The target is the periplasmic domain protein of cytochrome c oxidase subunit II from Cetobacterium, and the sequence used may represent just one domain of it. Its binding site consists of several β-strands and the loops beside them, a surface that mixes small hydrophobic side chains with glutamates and lysines.

Target sequence: MKMFKILGLCTLLSVTLLGKEIQVVAYDWGYEPKEIVLKKDEPVKLTLVSKDGDHGLGSKELGFNLEAAPGKPASVEITPTKVGEYTGKCTIPCGSGHKKMLLKIKVE

The binder was a nanobody (VHH) of 116 residues, with this starting sequence: EVQLVESGGGLVQPGRSLTLSCAASGFTSPPNYMGWYRQAPGKQRELVAAIYNGNPQYADSVKGRFTISRDNAKNSIYLQMNSLRPEDTALYYCAAQDAGSAEIYWGQGTQVTVSS

In silico complex, binder last:
Amino acid sequence: MKMFKILGLCTLLSVTLLGKEIQVVAYDWGYEPKEIVLKKDEPVKLTLVSKDGDHGLGSKELGFNLEAAPGKPASVEITPTKVGEYTGKCTIPCGSGHKKMLLKIKVE
Amino acid sequence: EVQLVESGGGLVQPGRSLTLSCAASGFTSPPNYMGWYRQAPGKQRELVAAIYNGNPQYADSVKGRFTISRDNAKNSIYLQMNSLRPEDTALYYCAAQDAGSAEIYWGQGTQVTVSS
Repeated sequence: MKMFKILGLCTLLSVTLLGKEIQVVAYDWGYEPKEIVLKKDEPVKLTLVSKDGDHGLGSKELGFNLEAAPGKPASVEITPTKVGEYTGKCTIPCGSGHKKMLLKIKVE
Repeated sequence: EVQLVESGGGLVQPGRSLTLSCAASGFTSPPNYMGWYRQAPGKQRELVAAIYNGNPQYADSVKGRFTISRDNAKNSIYLQMNSLRPEDTALYYCAAQDAGSAEIYWGQGTQVTVSS
């Protein structure tokens, strides 16, 4: 007992840094997929990739804002704390489809 | 389960070429996004090239030198890297996105070293 298993316990804690990574593709008039599912209290790295033009994705309730351009993805790590359904929205003026760019975000 | 296996890295002189390969397996449906990323020591991982629904994109630093291609039947992507420079030295990762869950998966990486 005396002689440590410190590495074993530290290794388990380090694995939490390899959490799920979810990617959303933004395009004129939308996101793909139209819905993502996150788990309460689980960290997730959320990545935005733009197919065309500059696009954003943000949620005030979930506390993130991403801005991406073609060839220049953006990422943020979040840990949602409340179960529910949220809406991600484009946070940059990106043309006539700007207000129609909505992403459903479920936290379960 | 999901696996991404890179190959083709190595040590080459400036101006030479390499081709990287990545095979994806374990996806329930074919990935709609596959790409190459790289990470140099002390730097953040950055996009190199990706294919989304048949459309390639490139980082500005590699346009005209690198070409991404995809074999949908094998769920494999390739990166033809021409006119290599020392600044291209990095660990190159394959990435693929599960179309259903939107989750992106990563390979272990293949090292490319460009040195005289």

Every structure and every effect on binding described here came from computation, and none was measured in an experiment. Residues are numbered sequentially along each chain, without an antibody numbering scheme, and belong to the binder unless marked as the target's.

In the starting model, CDR3 lay along a target strand, with main-chain hydrogen bonds from A102 to target Q23 and from I104 to target E21. Q97 also bonded to target Q23, and Y33 of CDR1 rested against target Q23 and V49. CDR2 contributed Y52 and Q57. From the framework, L47 covered target G71 and P73, while W106 hydrogen-bonded to target E21. This design was the first running best.

Trial 1 combined Y52F/E103D. Y52 had rested against target V25 and K51 and hydrogen-bonded to target E32, while E103 in CDR3 had touched target K20. The variant scored far below the start and was set aside. It could not be placed reliably on the target, so there were no new contacts to examine. Removing a hydroxyl and shortening an acidic side chain both look conservative, and the loss could not be assigned to either.

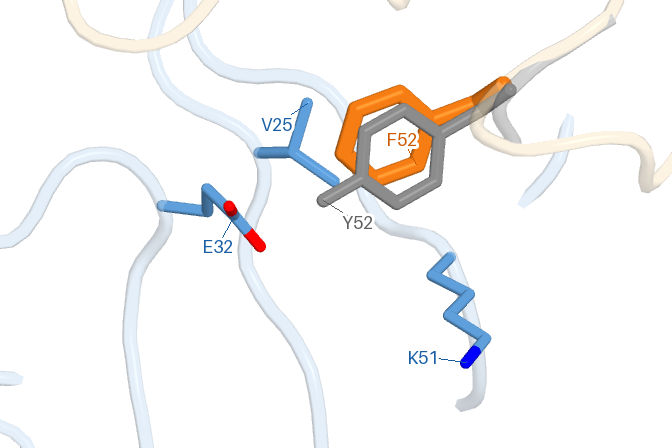
Y52F laid onto the earlier pose near target V25, E32 and K51, with the old side chain gray, the new one orange and target residues blue. The close-ups each come from a single predicted structure, whose polar contacts are dashed; a bond that most other predictions lack is treated as absent in the text.

Trial 2 introduced two phenylalanines, Q57F/I104F. Q57 had hydrogen-bonded to the backbone of target S50, K51 and G71 and touched target P70; I104 had lain against target E21 and Q23. The pair was predicted to destabilize the complex severely, and no dependable binding geometry emerged. Phenylalanine lacks glutamine's hydrogen-bonding groups and is bulkier than isoleucine, so either substitution could have contributed.

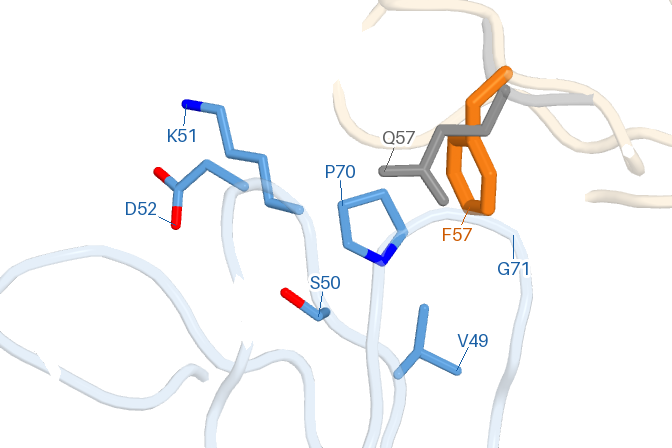
Q57F overlaid on the earlier pose, with target V49, S50, K51, D52, P70 and G71.

Trial 3 made the single substitution A99K, at a CDR3 position with no persistent target contact. It was expected to enhance affinity and became the running best. The lysine found no lasting partner either, so direct contacts did not explain the gain. Longer-range attraction to the target's acidic residues was one possibility.

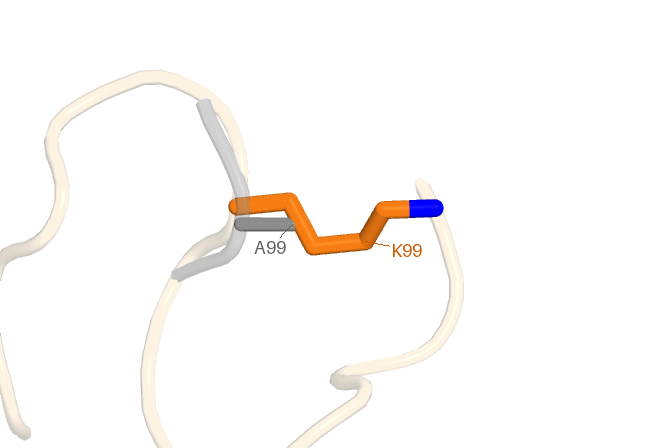
A99K, with no target residue near enough to be drawn.

Trial 4 tested Y52L/A59H/A102M. Y52 had contacted target V25, E32 and K51, A59 in CDR2 had grazed target G71, and A102 had sat against target P33 while pairing with the backbone of target Q23. A large reduction in affinity was predicted, and the A99K design stayed in place. With three substitutions and no trustworthy model of the complex, the cause remained open.

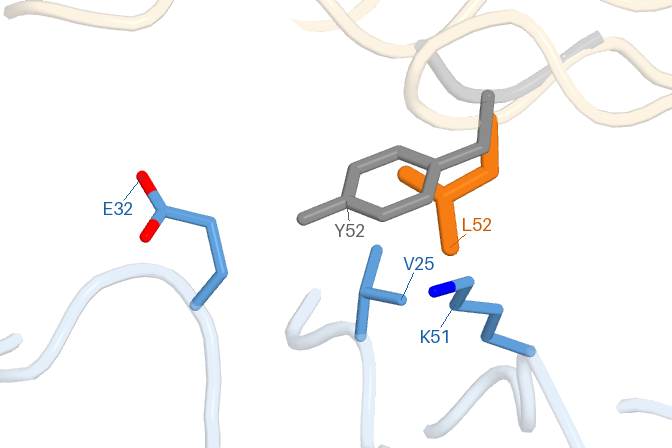
Y52L placed on the earlier pose beside target V25, E32 and K51.

In trial 5, Q57Y/E103A replaced the glutamine that bonded to the backbone of target S50, K51 and G71 and the glutamate that touched target K20. The variant scored far below the running best, and its position on the target was uncertain. A tyrosine ring may have fitted poorly where the amide had been, or alanine may have given up a useful charge.

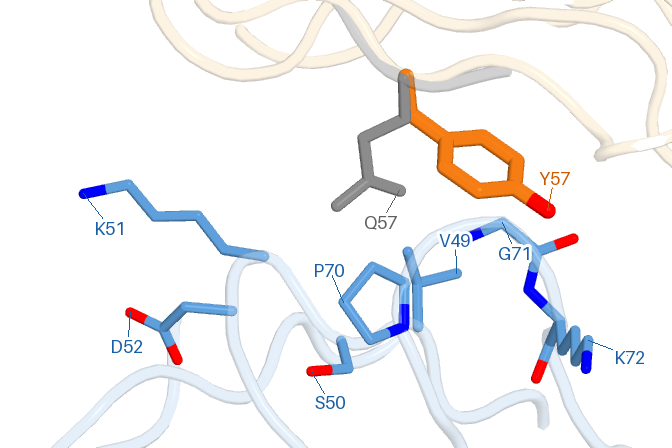
Q57Y overlaid on the earlier pose, among target V49 to D52 and P70 to K72.

Trial 6 paired P31I/N55K. P31 in CDR1 had made no regular contact, and N55 in CDR2 had only brushed target K51. Together they were predicted to stabilize the complex, and both were carried forward with K99.

I31 still had no steady partner, and K55 still only brushed target K51. Elsewhere, K99 gained a salt bridge to target E32, while Q57 lost its bond to target K51 and its contact with target P70, and framework D60 lost a salt bridge to target K72. The benefit may have been indirect, perhaps through a change in loop shape, and neither substitution could be credited alone.

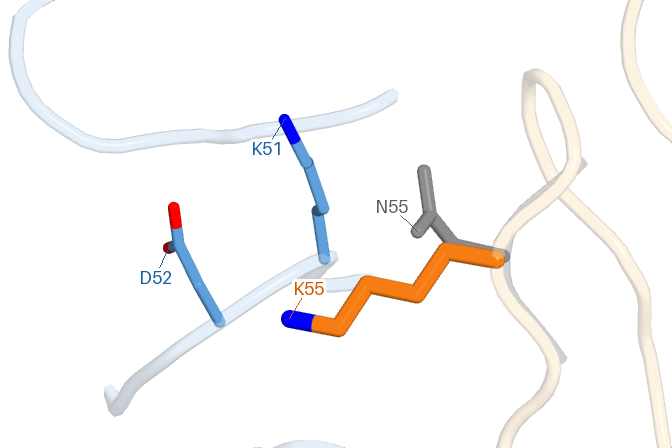
N55K with target K51 and D52.

Trial 7 exchanged two aromatic rings for smaller side chains, Y33N/Y52L. Y33 had leaned on target Q23, and Y52 had contacted target V25, E32 and K51, with a hydrogen bond to that glutamate. Predicted affinity was essentially unchanged, so the running best was retained. N33 only skimmed target Q23 and V25, and L52 met target V49. N53 gained a bond to target E32 as the K99 salt bridge disappeared, and Q57 traded one backbone partner for another. These gains and losses may have roughly cancelled.

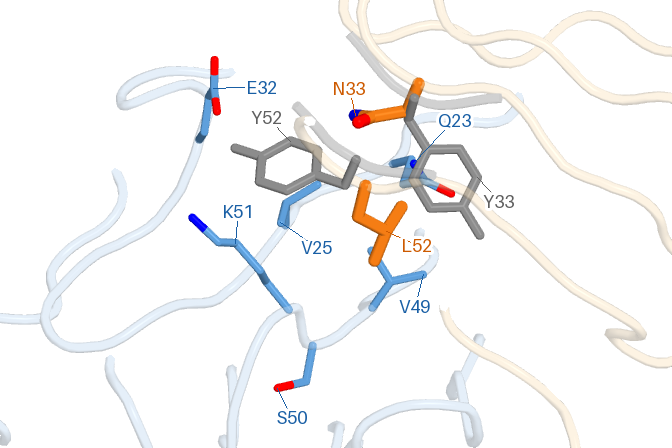
Y33N and Y52L with target Q23, V25, E32, V49, S50 and K51.

Trial 8 altered adjacent CDR3 residues with A102G/E103R. A102 had paired with the backbone of target Q23 and touched target P33, and E103 had lain beside target K20. The combination was expected to reduce affinity sharply and yielded no reliable complex. Glycine could have loosened the paired backbone, and arginine could have been repelled by the target lysine, but the two effects were not separated.

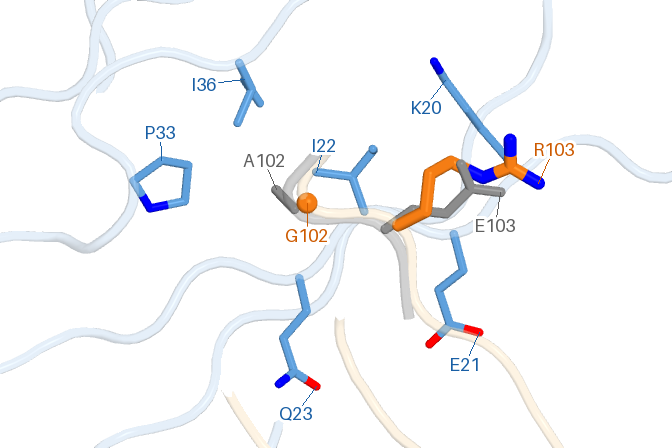
A102G and E103R laid onto the earlier pose, with target K20 to Q23, P33 and I36.

Trial 9 brought together N32Y/Q57W/E103Q. N32 in CDR1 had just reached target E32, Q57 had bonded to the backbone of target S50 and G71, and E103 had contacted target K20. This variant scored below the running best.

Y32 made only glancing contacts, and Q103 stayed against target K20. W57 lay on target K51 and G71 with a single backbone hydrogen bond, to that lysine. Y33, Y37 and L47 gained interactions, but L47 left target P73 and the K99 salt bridge was lost. Accommodating the large indole may have disturbed its surroundings, although the other substitutions could also have mattered.

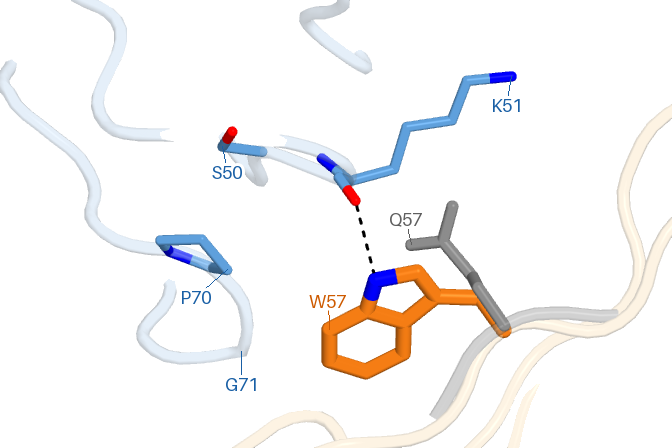
Q57W, with the old binder laid onto the new pose, near target S50, K51, P70 and G71.

Trial 10 examined Y52L alone, removing the ring that touched target V25, E32 and K51 and the hydrogen bond to target E32. It scored about level with the running best and was not adopted. Leucine kept the contacts with target V25 and K51, while Q57 regained target P70 and D60 regained its salt bridge to target K72. Nonpolar contact appeared to be sufficient at position 52.

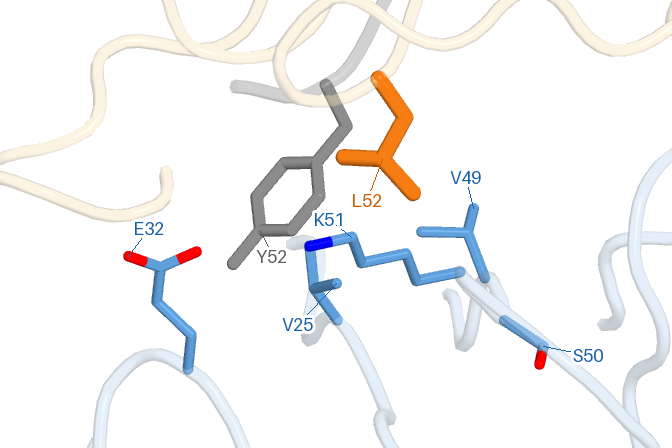
Y52L with target V25, E32, V49, S50 and K51.

Trial 11 made Y52F alone, deleting only the hydroxyl of that same tyrosine. No appreciable change in affinity was expected, and the running best stood. F52 touched the same three target residues. N32 and N53 now bonded to target E32, while Q57, K99 and W106 each lost an interaction. The hydroxyl seemed dispensable, which cast suspicion on E103D in trial 1, although the background sequence had differed.

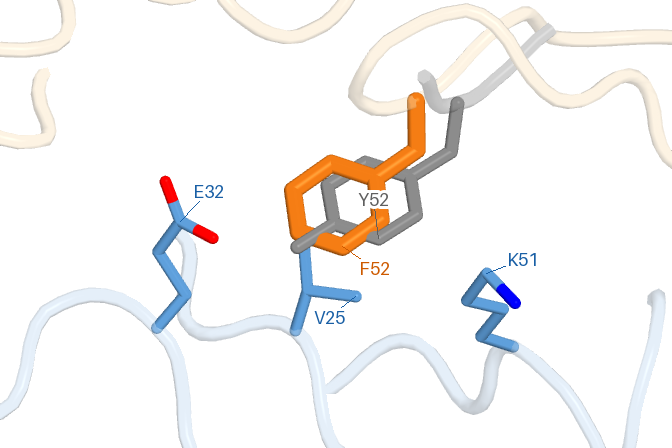
Y52F with target V25, E32 and K51.

Trial 12 applied Y33F/A102G to the tyrosine resting on target Q23 and the alanine that paired with the backbone of target Q23 and touched target P33. The complex was predicted to be strongly destabilized, with no well-defined arrangement of the partners. Since position 33 had accepted asparagine in trial 7 and both glycine variants had fared badly, A102G was the likelier cause, though it had not been tested alone.

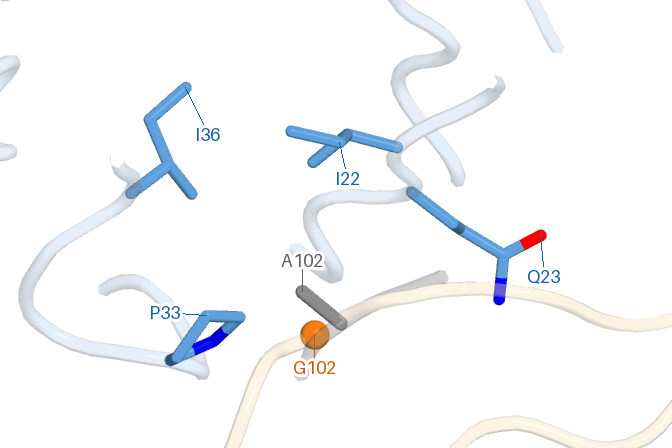
A102G with target I22, Q23, P33 and I36.

Trial 13 combined Y52L/D98E/A102Q. Y52 had contacted target V25, E32 and K51, D98 in CDR3 had lacked a steady partner, and A102 had engaged target Q23 and P33. The variant scored above the running best and replaced it, carrying all three substitutions forward.

Q102 kept the main-chain bond to target Q23, lay against target I22 and I36, and added a hydrogen bond to the backbone of target V37. L52 touched target V25 and K51, and E98 made no lasting contact. Framework R45 gained a salt bridge to target E21, though it also sat near the like charge of target K45. E103 lost target K20, and I104 lost its main-chain bond to target E21. Glutamine's methylenes and terminal amide suit a hydrophobic patch bordered by exposed backbone, making Q102 a plausible but unproven source of the gain.

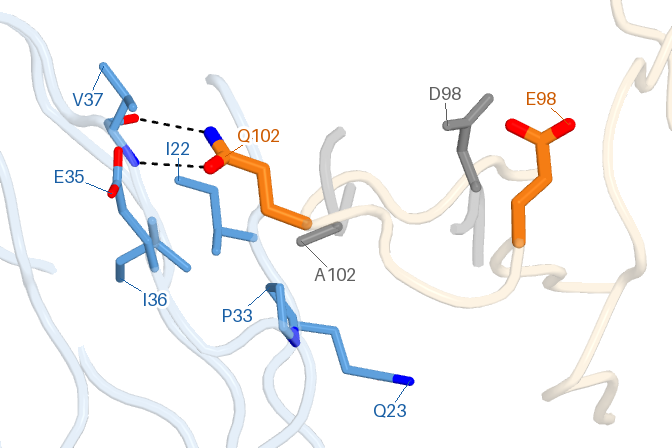
A102Q and D98E with target I22, Q23, P33, E35, I36 and V37.

Trial 14 tested Q57F/Q102A/I104L. Q57 had bonded to the backbone of target S50, K51 and G71, Q102 had reached target I22, Q23, I36 and V37, and I104 had touched target E21 and Q23. Predicted stability stayed about the same, and the variant was not kept.

The binder shifted on the target. F57 rested on target K51, A102 contacted target I22, P33 and I36 while retaining its main-chain bond, and L104 paired with the backbone of target E21. New hydrogen bonds from Y37 to target Q23 and from L47 to target G71 may have offset those lost. An aromatic residue at 57 was thus tolerable in at least one setting.

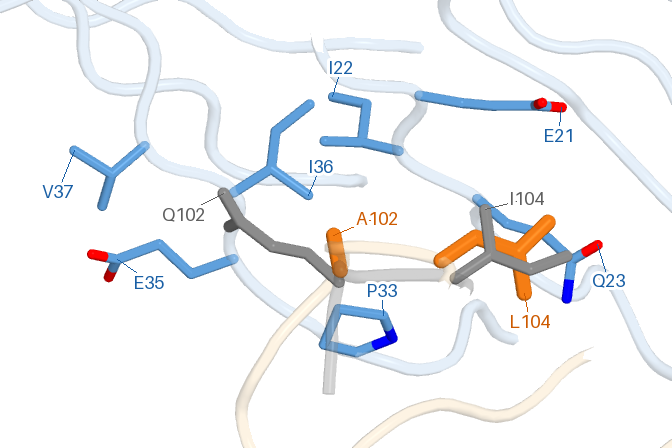
Q102A and I104L with target E21 to Q23, P33 and E35 to V37.

In trial 15, L52I/Q102F replaced the leucine on target V25 and K51 and the glutamine spanning target I22, Q23, I36 and V37. Affinity was expected to fall steeply, and no credible bound structure was obtained. A rigid ring at 102 may have crowded the target, or the β-branched isoleucine may have fitted less well than leucine at 52.

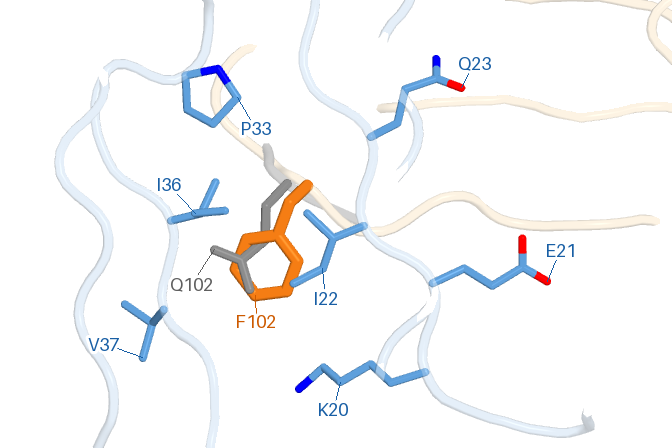
Q102F overlaid on the earlier pose, with target K20 to Q23, P33, I36 and V37.

Trial 16 made N53Q/A59Q/I104L. In CDR2, N53 had lightly touched target K51 and A59 had grazed target G71, while I104 had contacted target E21 and Q23. The variant scored on a par with the running best and did not displace it. Q53 lay against target K51 and hydrogen-bonded to it, Q59 remained peripheral, and L104 touched only target Q23. The added contact may have balanced the lost one.

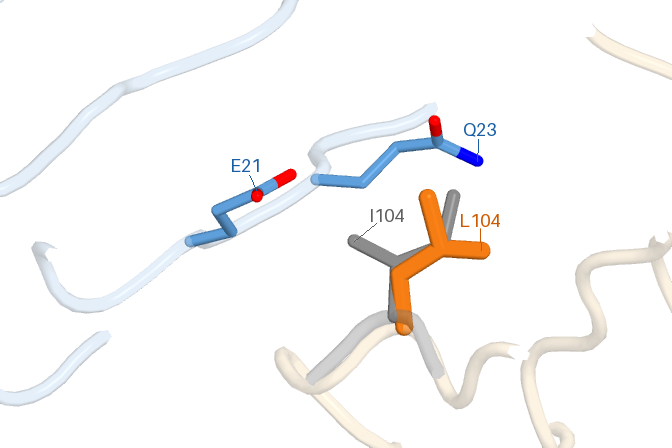
I104L with target E21 and Q23.

The best design overall was that of trial 13, which differed from the start by P31I/Y52L/N55K/D98E/A99K/A102Q and scored far above it. Its interface was modelled with confidence and included salt bridges from K55 to target D52 and from K99 to target E32, neither of which had been seen when that lysine was first introduced.

Final sequence: EVQLVESGGGLVQPGRSLTLSCAASGFTSPINYMGWYRQAPGKQRELVAAILNGKPQYADSVKGRFTISRDNAKNSIYLQMNSLRPEDTALYYCAAQEKGSQEIYWGQGTQVTVSS

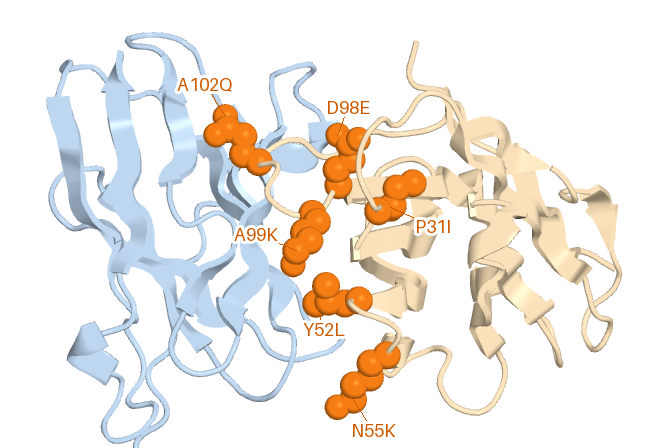
The whole final complex, with the target pale blue, the binder pale orange and side chains that differ from the start as orange spheres.

For this target, the predictions favor a CDR3 that follows the strand bearing target E21 and Q23, held by Q97, the backbone of residue 102 and an aliphatic side chain at 104, with framework W106 alongside. Position 102 suits glutamine, which reaches target I22, I36 and V37, and also accepts alanine. At the target's loops, they favor L47 against target G71 and P73 and a glutamine at 57 to bond with exposed backbone. Position 52 calls for nonpolar surface against target V25 and K51, which leucine, phenylalanine and tyrosine supplied about equally. Around these contacts, the best model matches charges, with R45, K55, D60 and K99 facing target E21, D52, K72 and E32, respectively.

The predictions argue against glycine, methionine or phenylalanine at 102, and for caution with aromatic residues at 57 or 104 and with any replacement of E103. Each of these warnings rests on variants with several substitutions, so it marks a risk without establishing the effect of any one residue.